# Side-chain replacements in a minibinder for F(420)H(2) dehydrogenase subunit C

This site presents a mixed chemical problem. Hydrophobic side chains lie among acidic and basic ones, and a strand offers backbone groups for hydrogen bonding, so a binder must cover nonpolar surface without stranding a charge. The target is F(420)H(2) dehydrogenase subunit C from Candidatus Heimdallarchaeota, and the binder is an 83-residue miniprotein.

Target sequence: MAAIEQEKTDLVEVLSSELDASITLKKERRMWVEIDSKKIVDVCLKALQLGFEHLSTISAVDWLEEGRFELVYHLWSYKYRTSLNIKTKIDRNKPSISSINSIWDTYAETCERECHELFGINFEGNSNLTPLFLEDWQGPPPFLKDFNWREYTLKEHYKEENPREQVYFEVKK

Starting binder: GESSGSLTIEELVELIMEPFKDYKNYEKTKEKLRLILEKFDEDEIENVKVFPIPTSPGKSILLVEVFLKNRGYGYIFLFLEKN

Backbone model:
């Protein structure tokens, strides 16, 4: 067994134990874990202490039919040269989660601000949730489930600035 | 349709983002989309519908609707900003 493969196996075992969760290793350098949203601050703090010092970003997916948002905290370790992606699901109807601004101060608040603006997710403890990109937007919040995105896009897309850009397009996998 | 050989996540991201190569934040937005889509196995995604939503002069939201073979669909929202 190569020393590199043993080191990665050891890291996965340590993380699984310390985070009390199953780690999925994908593509050699990408680890995934799903946790209860109430544990997000504790898990991120432990991950930092275990060498995941860099918050790359916070992302979200709206699983409308499941009634949930899925947040992903994308962490990176320069020491291990690998990512740890922490997934958590929150209730779409009252979307709230503790801020991680106690760990990655201003940058965490900026990432949370983006998710708040796009999805309406409340980050408890983040007092800086004012708009960043949509401050001059007069339409409904984009995450409203009764908003007809297709109809709105067709109505608003009356000139092409890029000849290949469409109102919408489909990519088959 | 043409479905000879499935796309990798990287190829899918390139196709989704290709119309937006001129945008100020193209590389940042493309990387964020890649990070989001990497959670899926290569064969989970059936197709993607992409809706550029203009919000104000020079600003749009990119709505990406991801359809899964065994699980329905999800929405991804990303910011787009023109030069």
């Amino acid at each position: 067994m190569a020393a590199i493969e043993q080191e990665k196996t050891d890291l996965v075992e340590v993380l699984s134990s310390e985070l009390d969760a199953s780690i999925t290793l994908k593509k050699e350098r990408r680890m995934w874990v799903e946790i209860d949203s109430k544990k997000i601050v504790d898990v991120c703090l432990k991950a930092l202490q275990l060498g995941f010092e860099h918050l790359s970003t916070i992302s979200a997916v709206d699983w409308l039919e499941e009634g949930r948002f899925e947040l992903v905290y994308h962490l990176w370790s320069y020491k291990y040269r690998t990512s740890l992606n922490i997934k958590t699901k929150i209730d779409r109807n009252k979307p709230s989660i503790s801020s991680i601004n106690s760990i990655w101060d201003t940058y965490a608040e900026t990432c949370e601000r983006e998710c708040h603006e796009l999805f309406g997710i409340n980050f408890e403890g983040n007092s800086n949730l004012t708009p960043l990109f949509l401050e001059d937007w007069q339409g409904p919040p984009p995450f409203l489930k009764d908003f007809n995105w297709r109809e709105y896009t067709l109505k608003e897309h009356y000139k092409e600035e890029n000849p290949r850009e469409q109102v919408y397009f489909e990519v088959k996998k | 349709g043409e479905s000879s050989g499935s796309l990798t996540i990287e190829e899918l991201v390139e196709l989704i983002m290709e119309p937006f190569k001129d945008y100020k934040n193209y590389e940042k937005t493309k990387e964020k989309l890649r990070l989001i889509l990497e959670k899926f196995d290569e064969d989970e995604i059936e197709n993607v519908k992409v809706f550029p939503i203009p919000t104000s002069p020079g600003k749009s939201i990119l709505l990406v609707e991801v359809f899964l073979k065994n699980r329905g669909y999800g929405y991804i929202f990303l910011f787009l900003e023109k030069n």

All structures here are computer models, and every effect on binding is predicted from them, not measured. Each mutant is compared with its parent, the best design up to that point. Replacements are always in the binder, and the target's residues are marked as such.

## Lys32 to Gln, Ile45 to Glu, Pro54 to Asn, Phe79 to Val

Predicted binding is far weaker, with no reliable pose. In the parent, Lys32 in the second helix forms a salt bridge with target Glu114 and a hydrogen bond to the backbone of target Ile58. Phe79, in the third strand, covers target Leu118, Phe133 and Leu134, and loop residue Ile45 rests on target Lys173. Lost charge and lost nonpolar surface are both plausible causes.

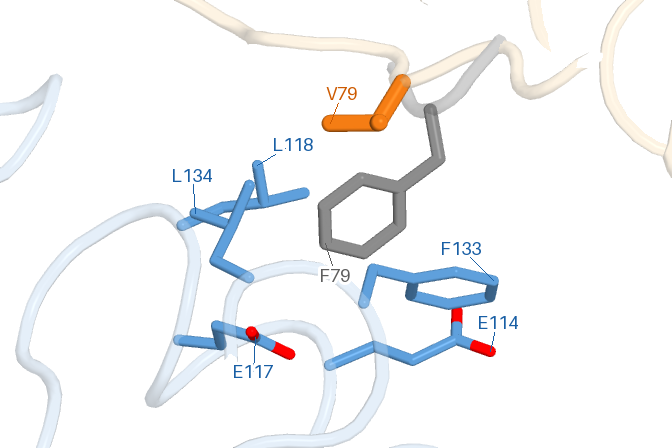
Phe79 to Val, laid onto the parent's pose near target Leu118, Phe133 and Leu134, with the old side chain gray, the new one orange and target residues blue. The close-ups each come from a single predicted structure, whose polar contacts are dashed; only those that persist from model to model count as bonds in the text.

## Lys32 to Glu, Arg71 to Lys, Tyr75 to Ile

This mutant scores far below the parent and cannot be placed with confidence. Glu32 would face target Glu114 with a like charge. Loop residue Arg71 had touched target Trp63 and Glu66, while Tyr75 had paired its backbone with target Asp62. Their replacements may also contribute.

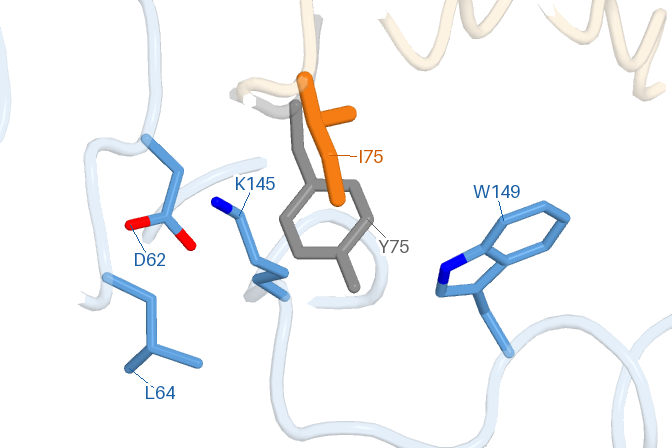
Tyr75 to Ile, near target Asp62, Leu64, Lys145 and Trp149.

## Pro54 to Glu, Tyr73 to Gln, Phe77 to Leu

The mutant is a better predicted binder and becomes the parent. Leu77, in the third strand, keeps the contacts with target Leu118, Phe119 and Trp149 but loses target Pro142, so a ring appears unnecessary here. Glu54 and Gln73 only graze the target. Elsewhere, binder Leu63 gains target Thr153 and binder Glu65 gains target Arg150, suggesting a small resettling of the interface.

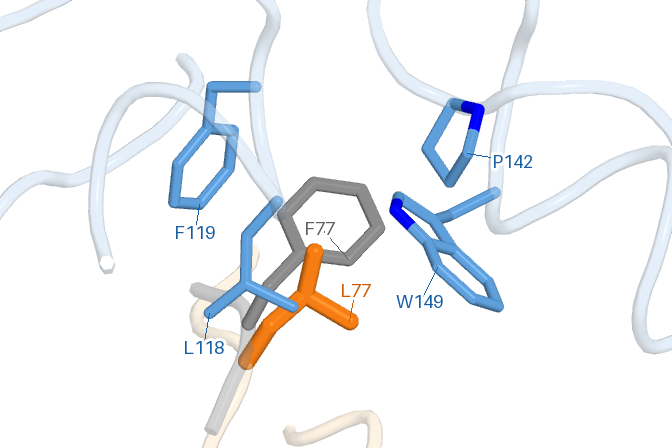
Phe77 to Leu, near target Leu118, Phe119, Pro142 and Trp149.

## Asp41 to Trp, Thr55 to Met, Ile61 to Trp, Phe79 to Trp

Predicted binding is much weaker, and no dependable pose emerges. Trp41 cannot keep the aspartate's salt bridge with target Lys26. Strand residues Thr55, Ile61 and Phe79 all meet target Leu134 in the parent, so enlarging them together may overfill that patch.

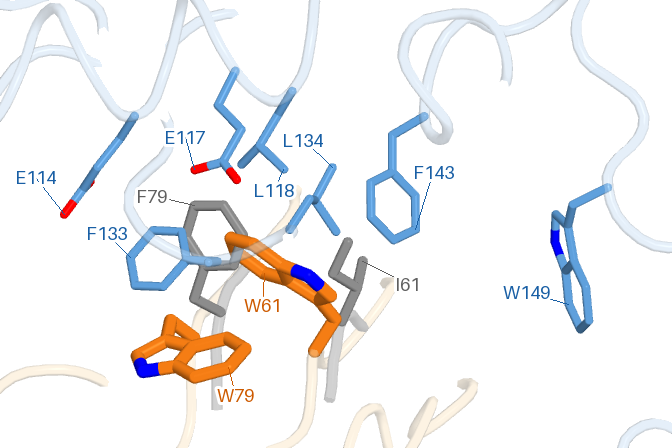
Ile61 to Trp and Phe79 to Trp, near target Leu118, Phe133, Leu134 and Trp149.

## Leu15 to Lys, Glu38 to Leu, Ser56 to Lys, Leu63 to Glu

This mutant scores above the parent, and all four replacements carry forward. Leu38, in the second helix, still lies against target Arg30, giving up a salt bridge but also escaping the like charge of target Glu28. Glu63 trades packing on target Arg150 and Thr153 for a salt bridge with target Arg164. Lys15 keeps the contact with target Val171, presumably through its methylenes, and Lys56 makes little contact. No single replacement can be credited.

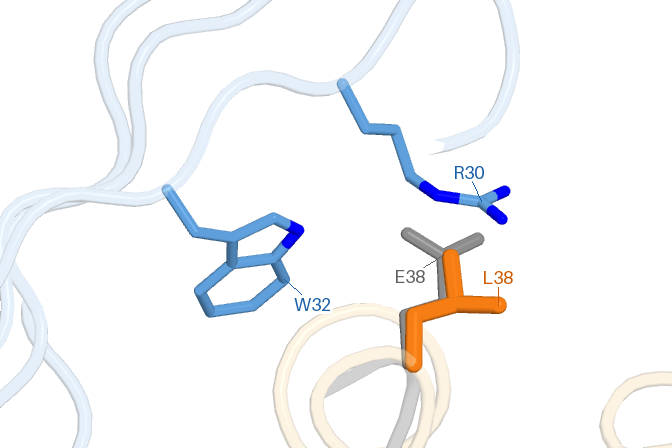
Glu38 to Leu, near target Arg30 and Trp32.

## Ile36 to Tyr, Glu42 to Thr, Glu54 to Asp

The result is a far poorer predicted binder with an uncertain pose. Ile36 sits against target Ser59, where a tyrosine ring may not fit. Thr42 also removes the charge that paired this loop with target Lys173. Glu54 had a backbone hydrogen bond to target Lys159, which says little about the effect of shortening its side chain.

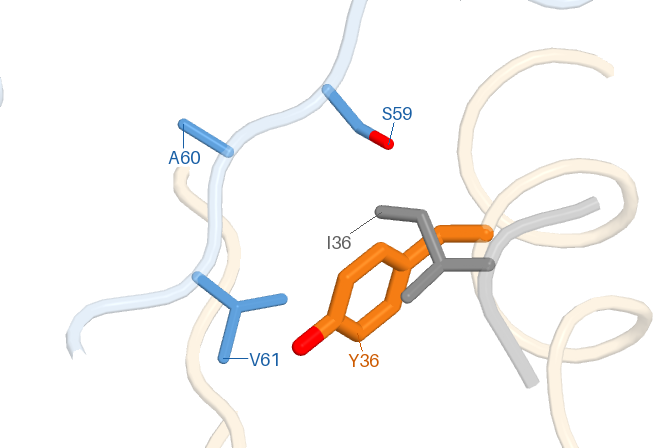
Ile36 to Tyr, near target Ser59, Ala60 and Val61.

## Lys32 to Glu, Leu35 to Met, Val48 to Ile, Gln73 to Glu

Predicted binding is far weaker. Glu32 loses the lysine's contacts with target Ile58 and Ser59, and the salt bridge with target Glu114 becomes a like-charge encounter. Glu73 brings another acid close to target Glu65. Met35 adds target Thr57, while Ile48 keeps its backbone pairing with target Val171 but loses the packing. Repulsion is a likely contributor.

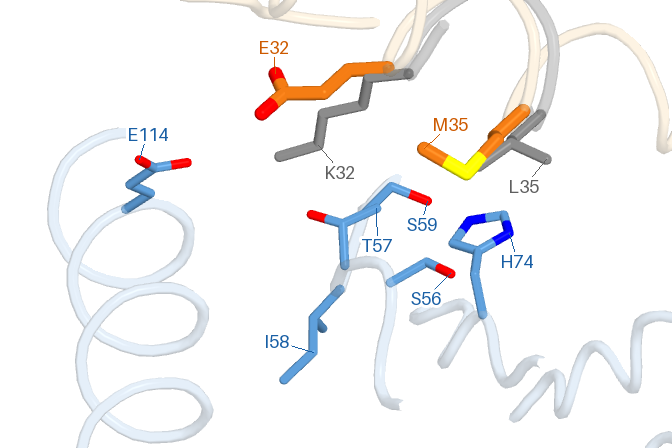
Lys32 to Glu and Leu35 to Met, near target Ile58, Ser59, His74 and Glu114.

## Gly74 to Asn, Tyr75 to Phe, Phe79 to Leu

The mutant falls far below the parent, without a trustworthy pose. Phe75 lacks the hydroxyl that probably makes the parent's hydrogen bond to target Glu65, and Asn74 adds a side chain where glycine skims target Val61 to Trp63. Leu79 offers less surface to target Leu118 and Phe133. Any of these could matter.

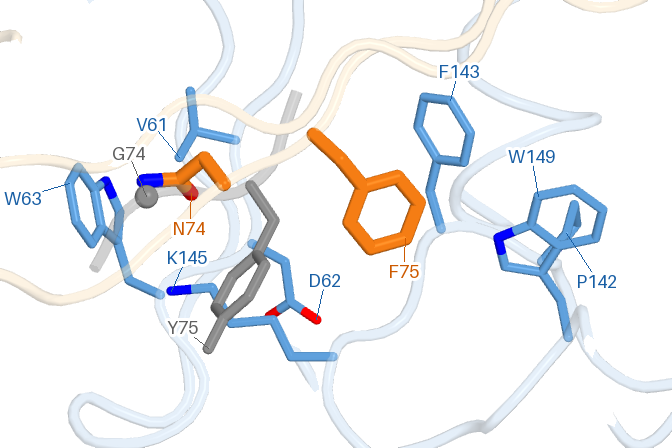
Tyr75 to Phe and Gly74 to Asn, near target Val61, Asp62, Trp63 and Lys145.

## Ile45 to Asn, Ile61 to Tyr, Ile76 to Trp

Binding is predicted to be much weaker, and the placement is unreliable. Ile61, in the second strand, lies against target Leu118 and Phe143, where tyrosine, like tryptophan before it, may be too bulky. Asn45 puts a polar group where isoleucine packed on target Lys173. Ile76 hardly reaches the target, so any harm from Trp76 may arise within the binder.

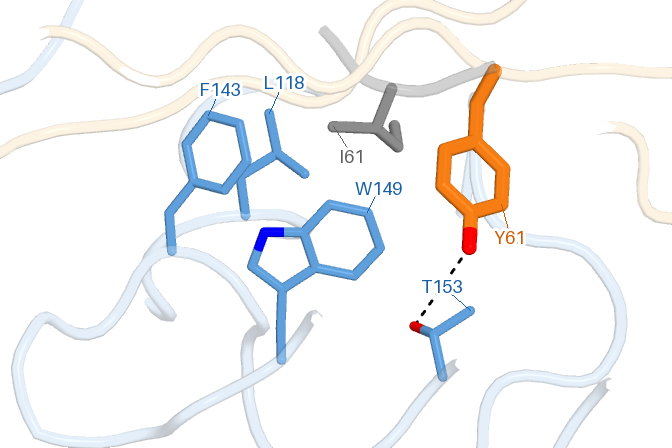
Ile61 to Tyr, near target Leu118, Phe143, Trp149 and Thr153.

## Ile36 to Val, Pro52 to Ala, Gln73 to Pro

Predicted binding is stronger, and this mutant becomes the parent. Ala52 forms a backbone hydrogen bond with target Val167, extending the pairing along the binder's first strand. Unlike proline, alanine has an amide hydrogen to donate, which may explain the gain. Its neighbors Phe51 and Ile53 pick up target Arg150 and Trp149, respectively. Val36 keeps the contact with target Ser59, and Pro73 remains peripheral.

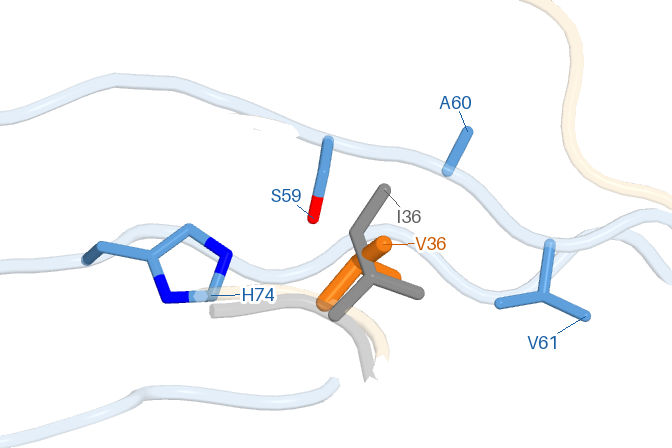
Ile36 to Val, near target Ser59, Ala60, Val61 and His74.

## Leu38 to Glu, Phe51 to Leu, Glu54 to Lys, Tyr75 to Arg

This is a poorer predicted binder, despite new salt bridges from Glu38 to target Arg30 and from Arg75 to target Asp62. Arg75 loses target Leu64 and approaches the like charge of target Arg92. Lys54 loses the backbone pairing with target Arg164, and Leu51 exchanges target Gln166 for Trp149. The new ion pairs apparently do not offset the other changes.

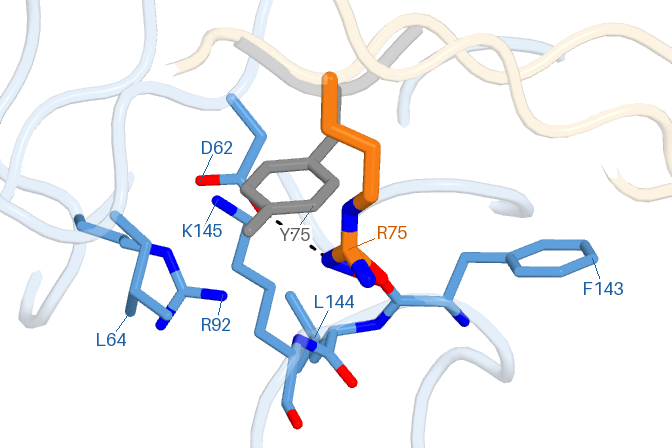
Tyr75 to Arg, near target Asp62, Leu64, Arg92 and Lys145.

## Glu54 to Arg, Pro73 to Tyr, Leu77 to Ala

The mutant scores far below the parent. Arg54 loses the backbone pairing with target Arg164, and Ala77 no longer reaches target Phe119, probably leaving the hydrophobic patch underfilled. Tyr73 gains target Lys145, but binder Asn47 loses its hydrogen bond to target Glu170 and Tyr75 loses target Leu64.

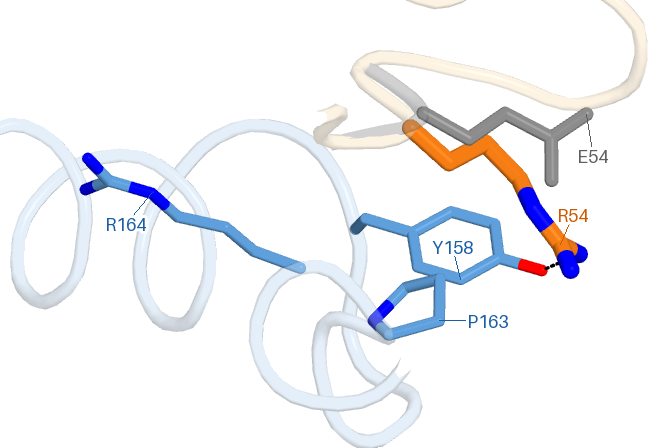
Glu54 to Arg, near target Tyr158, Pro163 and Arg164.

## Lys39 to Ala, Ile53 to Leu, Leu77 to Met

Predicted binding is essentially unchanged, so the parent stays. Leu53 spreads onto target Arg150, Thr153, Leu154 and Tyr158, and Met77 adds target Pro142 and Trp149. Ala39, in the second helix, gives up contacts with target Lys26, Trp32 and Glu70 for target Val72 and Lys87. The gains and losses may cancel.

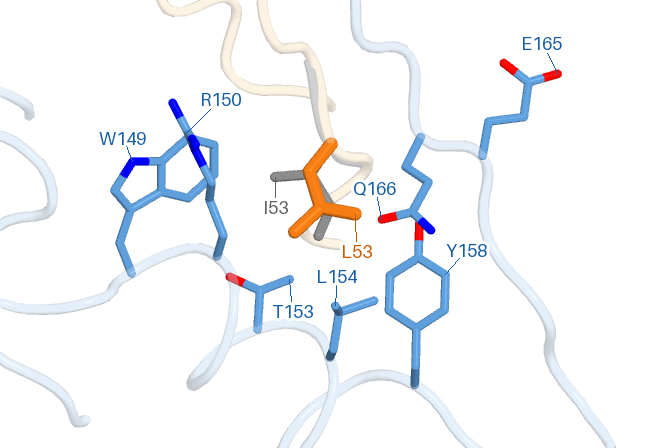
Ile53 to Leu, near target Trp149, Arg150, Thr153, Leu154 and Tyr158.

## Asn47 to Ser, Thr55 to Val, Ile61 to Leu, Tyr75 to Arg

This mutant scores level with the parent and is not kept. Ser47 preserves the hydrogen bond to target Glu170, Val55 adds target Trp137, and Leu61 shifts from target Leu134 and Phe143 to Trp149. Arg75 keeps the backbone pairing with target Asp62 and again forms a salt bridge to it near target Arg92. Arginine is thus tolerated here, and may not explain the earlier decline.

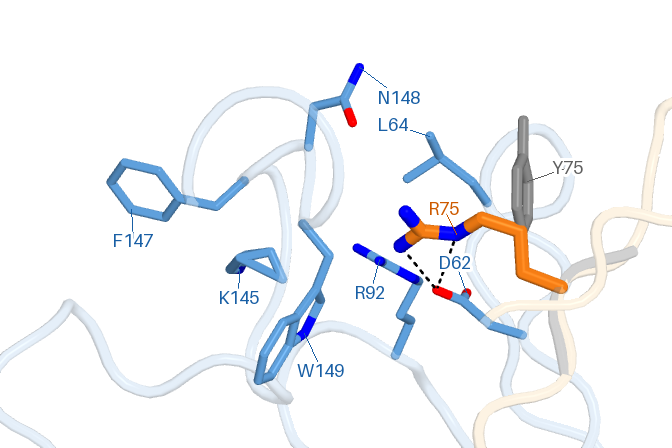
Tyr75 to Arg, near target Asp62, Leu64, Arg92 and Trp149.

## Leu35 to Phe, Val48 to Ala, Arg71 to Gln, Leu77 to Lys

Predicted binding is weaker. Lys77 keeps leucine's contacts and hydrogen-bonds to the backbone of target Phe143, but a charge among nonpolar residues probably carries a desolvation cost. Ala48 loses its packing on target Val171, and Gln71 loses the salt bridge with target Glu66. Phe35 adds target Ser56 and Thr57 without rescuing the mutant.

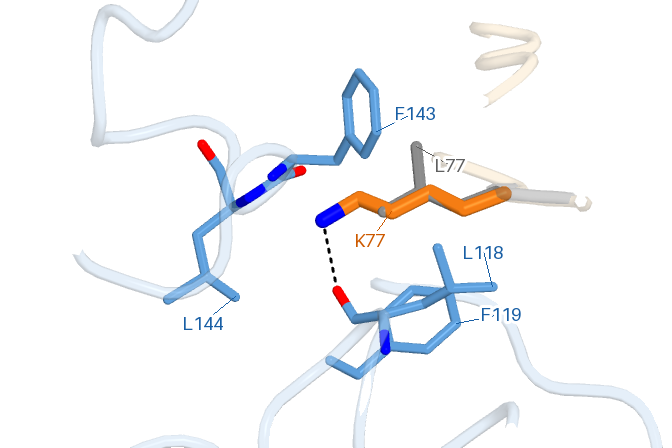
Leu77 to Lys, near target Leu118, Phe119, Phe143 and Leu144.

## Leu35 to Ser, Ile53 to Ser, Glu54 to Tyr

The mutant is a much poorer predicted binder. Ser35 only brushes target His74, against which leucine packed, and Ser53 keeps target Trp149 but loses Gln166. Tyr54 rests on target Glu165 instead of pairing with the backbone of target Arg164. Thinner packing and shorter strand pairing could both contribute.

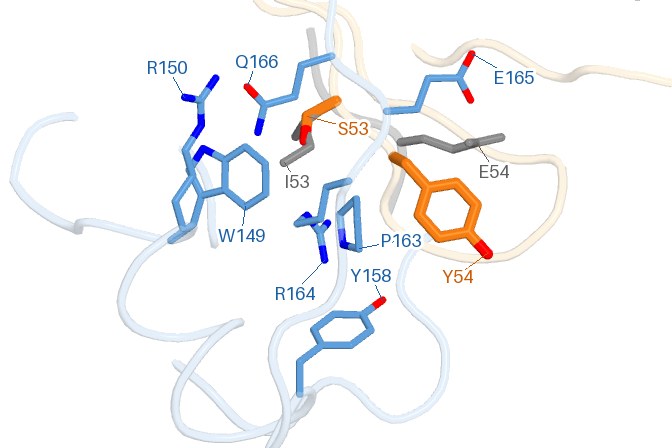
Ile53 to Ser and Glu54 to Tyr, near target Trp149, Arg164, Glu165 and Gln166.

## Lys15 to Arg, Lys56 to Met, Ile61 to Val

Predicted binding is about the same, and the parent is retained. Arg15, in the first helix, still touches target Val171. Met56 settles onto target Leu134 and Glu135, which lysine did not pack against, and Val61 keeps target Phe143 while exchanging target Leu134 for Leu118. These positions seem to allow some latitude.

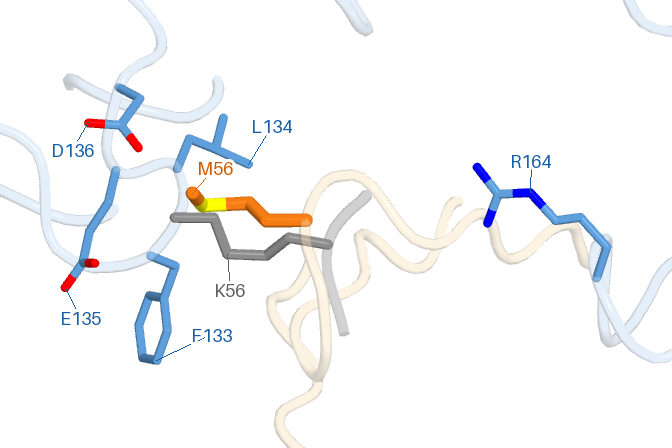
Lys56 to Met, near target Phe133, Leu134, Glu135 and Asp136.

## The final design and what the predictions favor

The best design is the mutant that introduced Val36, Ala52 and Pro73, and it inherits Lys15, Leu38, Glu54, Lys56, Glu63 and Leu77. It scores far above the starting binder, with a confidently modelled interface.

Final binder: GESSGSLTIEELVEKIMEPFKDYKNYEKTKEKLRLVLLKFDEDEIENVKVFAIETKPGKSILEVEVFLKNRGPGYILLFLEKN

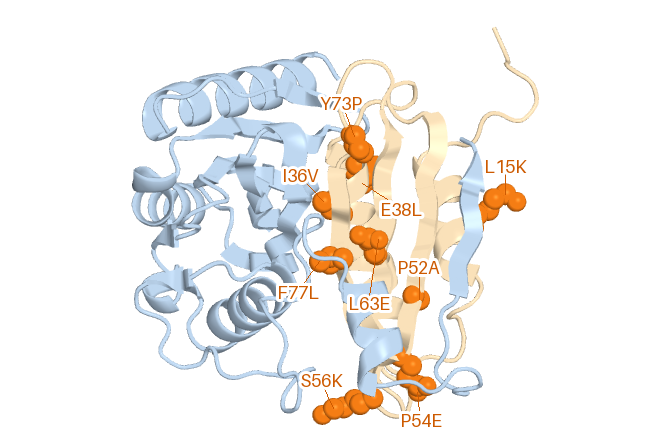
The final complex, with the target pale blue, the binder pale orange and side chains that differ from the start as orange spheres.

Because replacements always came in groups, the preferences at single positions are inferences. The predictions favor a binder strand that pairs, through positions 46, 48, 50, 52 and 54, with the target's backbone from Lys173 back to Arg164. Alanine suits position 52, and glutamate at 54 accompanies the longest pairing.

Against the target's hydrophobic patch of Leu118, Phe119, Phe133, Leu134 and Phe143, they favor phenylalanine at 79, leucine or methionine at 77, and isoleucine, leucine or valine at 61. In the second helix, they favor Lys32 facing target Glu114, Leu35 on target His74 and a compact aliphatic residue at 36 on target Ser59. Tyrosine or arginine at 75 maintains the pairing with target Asp62, while Ile45 and Val48 pack on the target's terminal stretch.

The changes to avoid are those found in poorer predicted binders: losing the positive charge at 32, placing an acid at 73, putting large rings at 36 or 61, replacing Phe79, and using alanine or lysine at 77. Extra contacts and salt bridges do not by themselves ensure stronger predicted binding.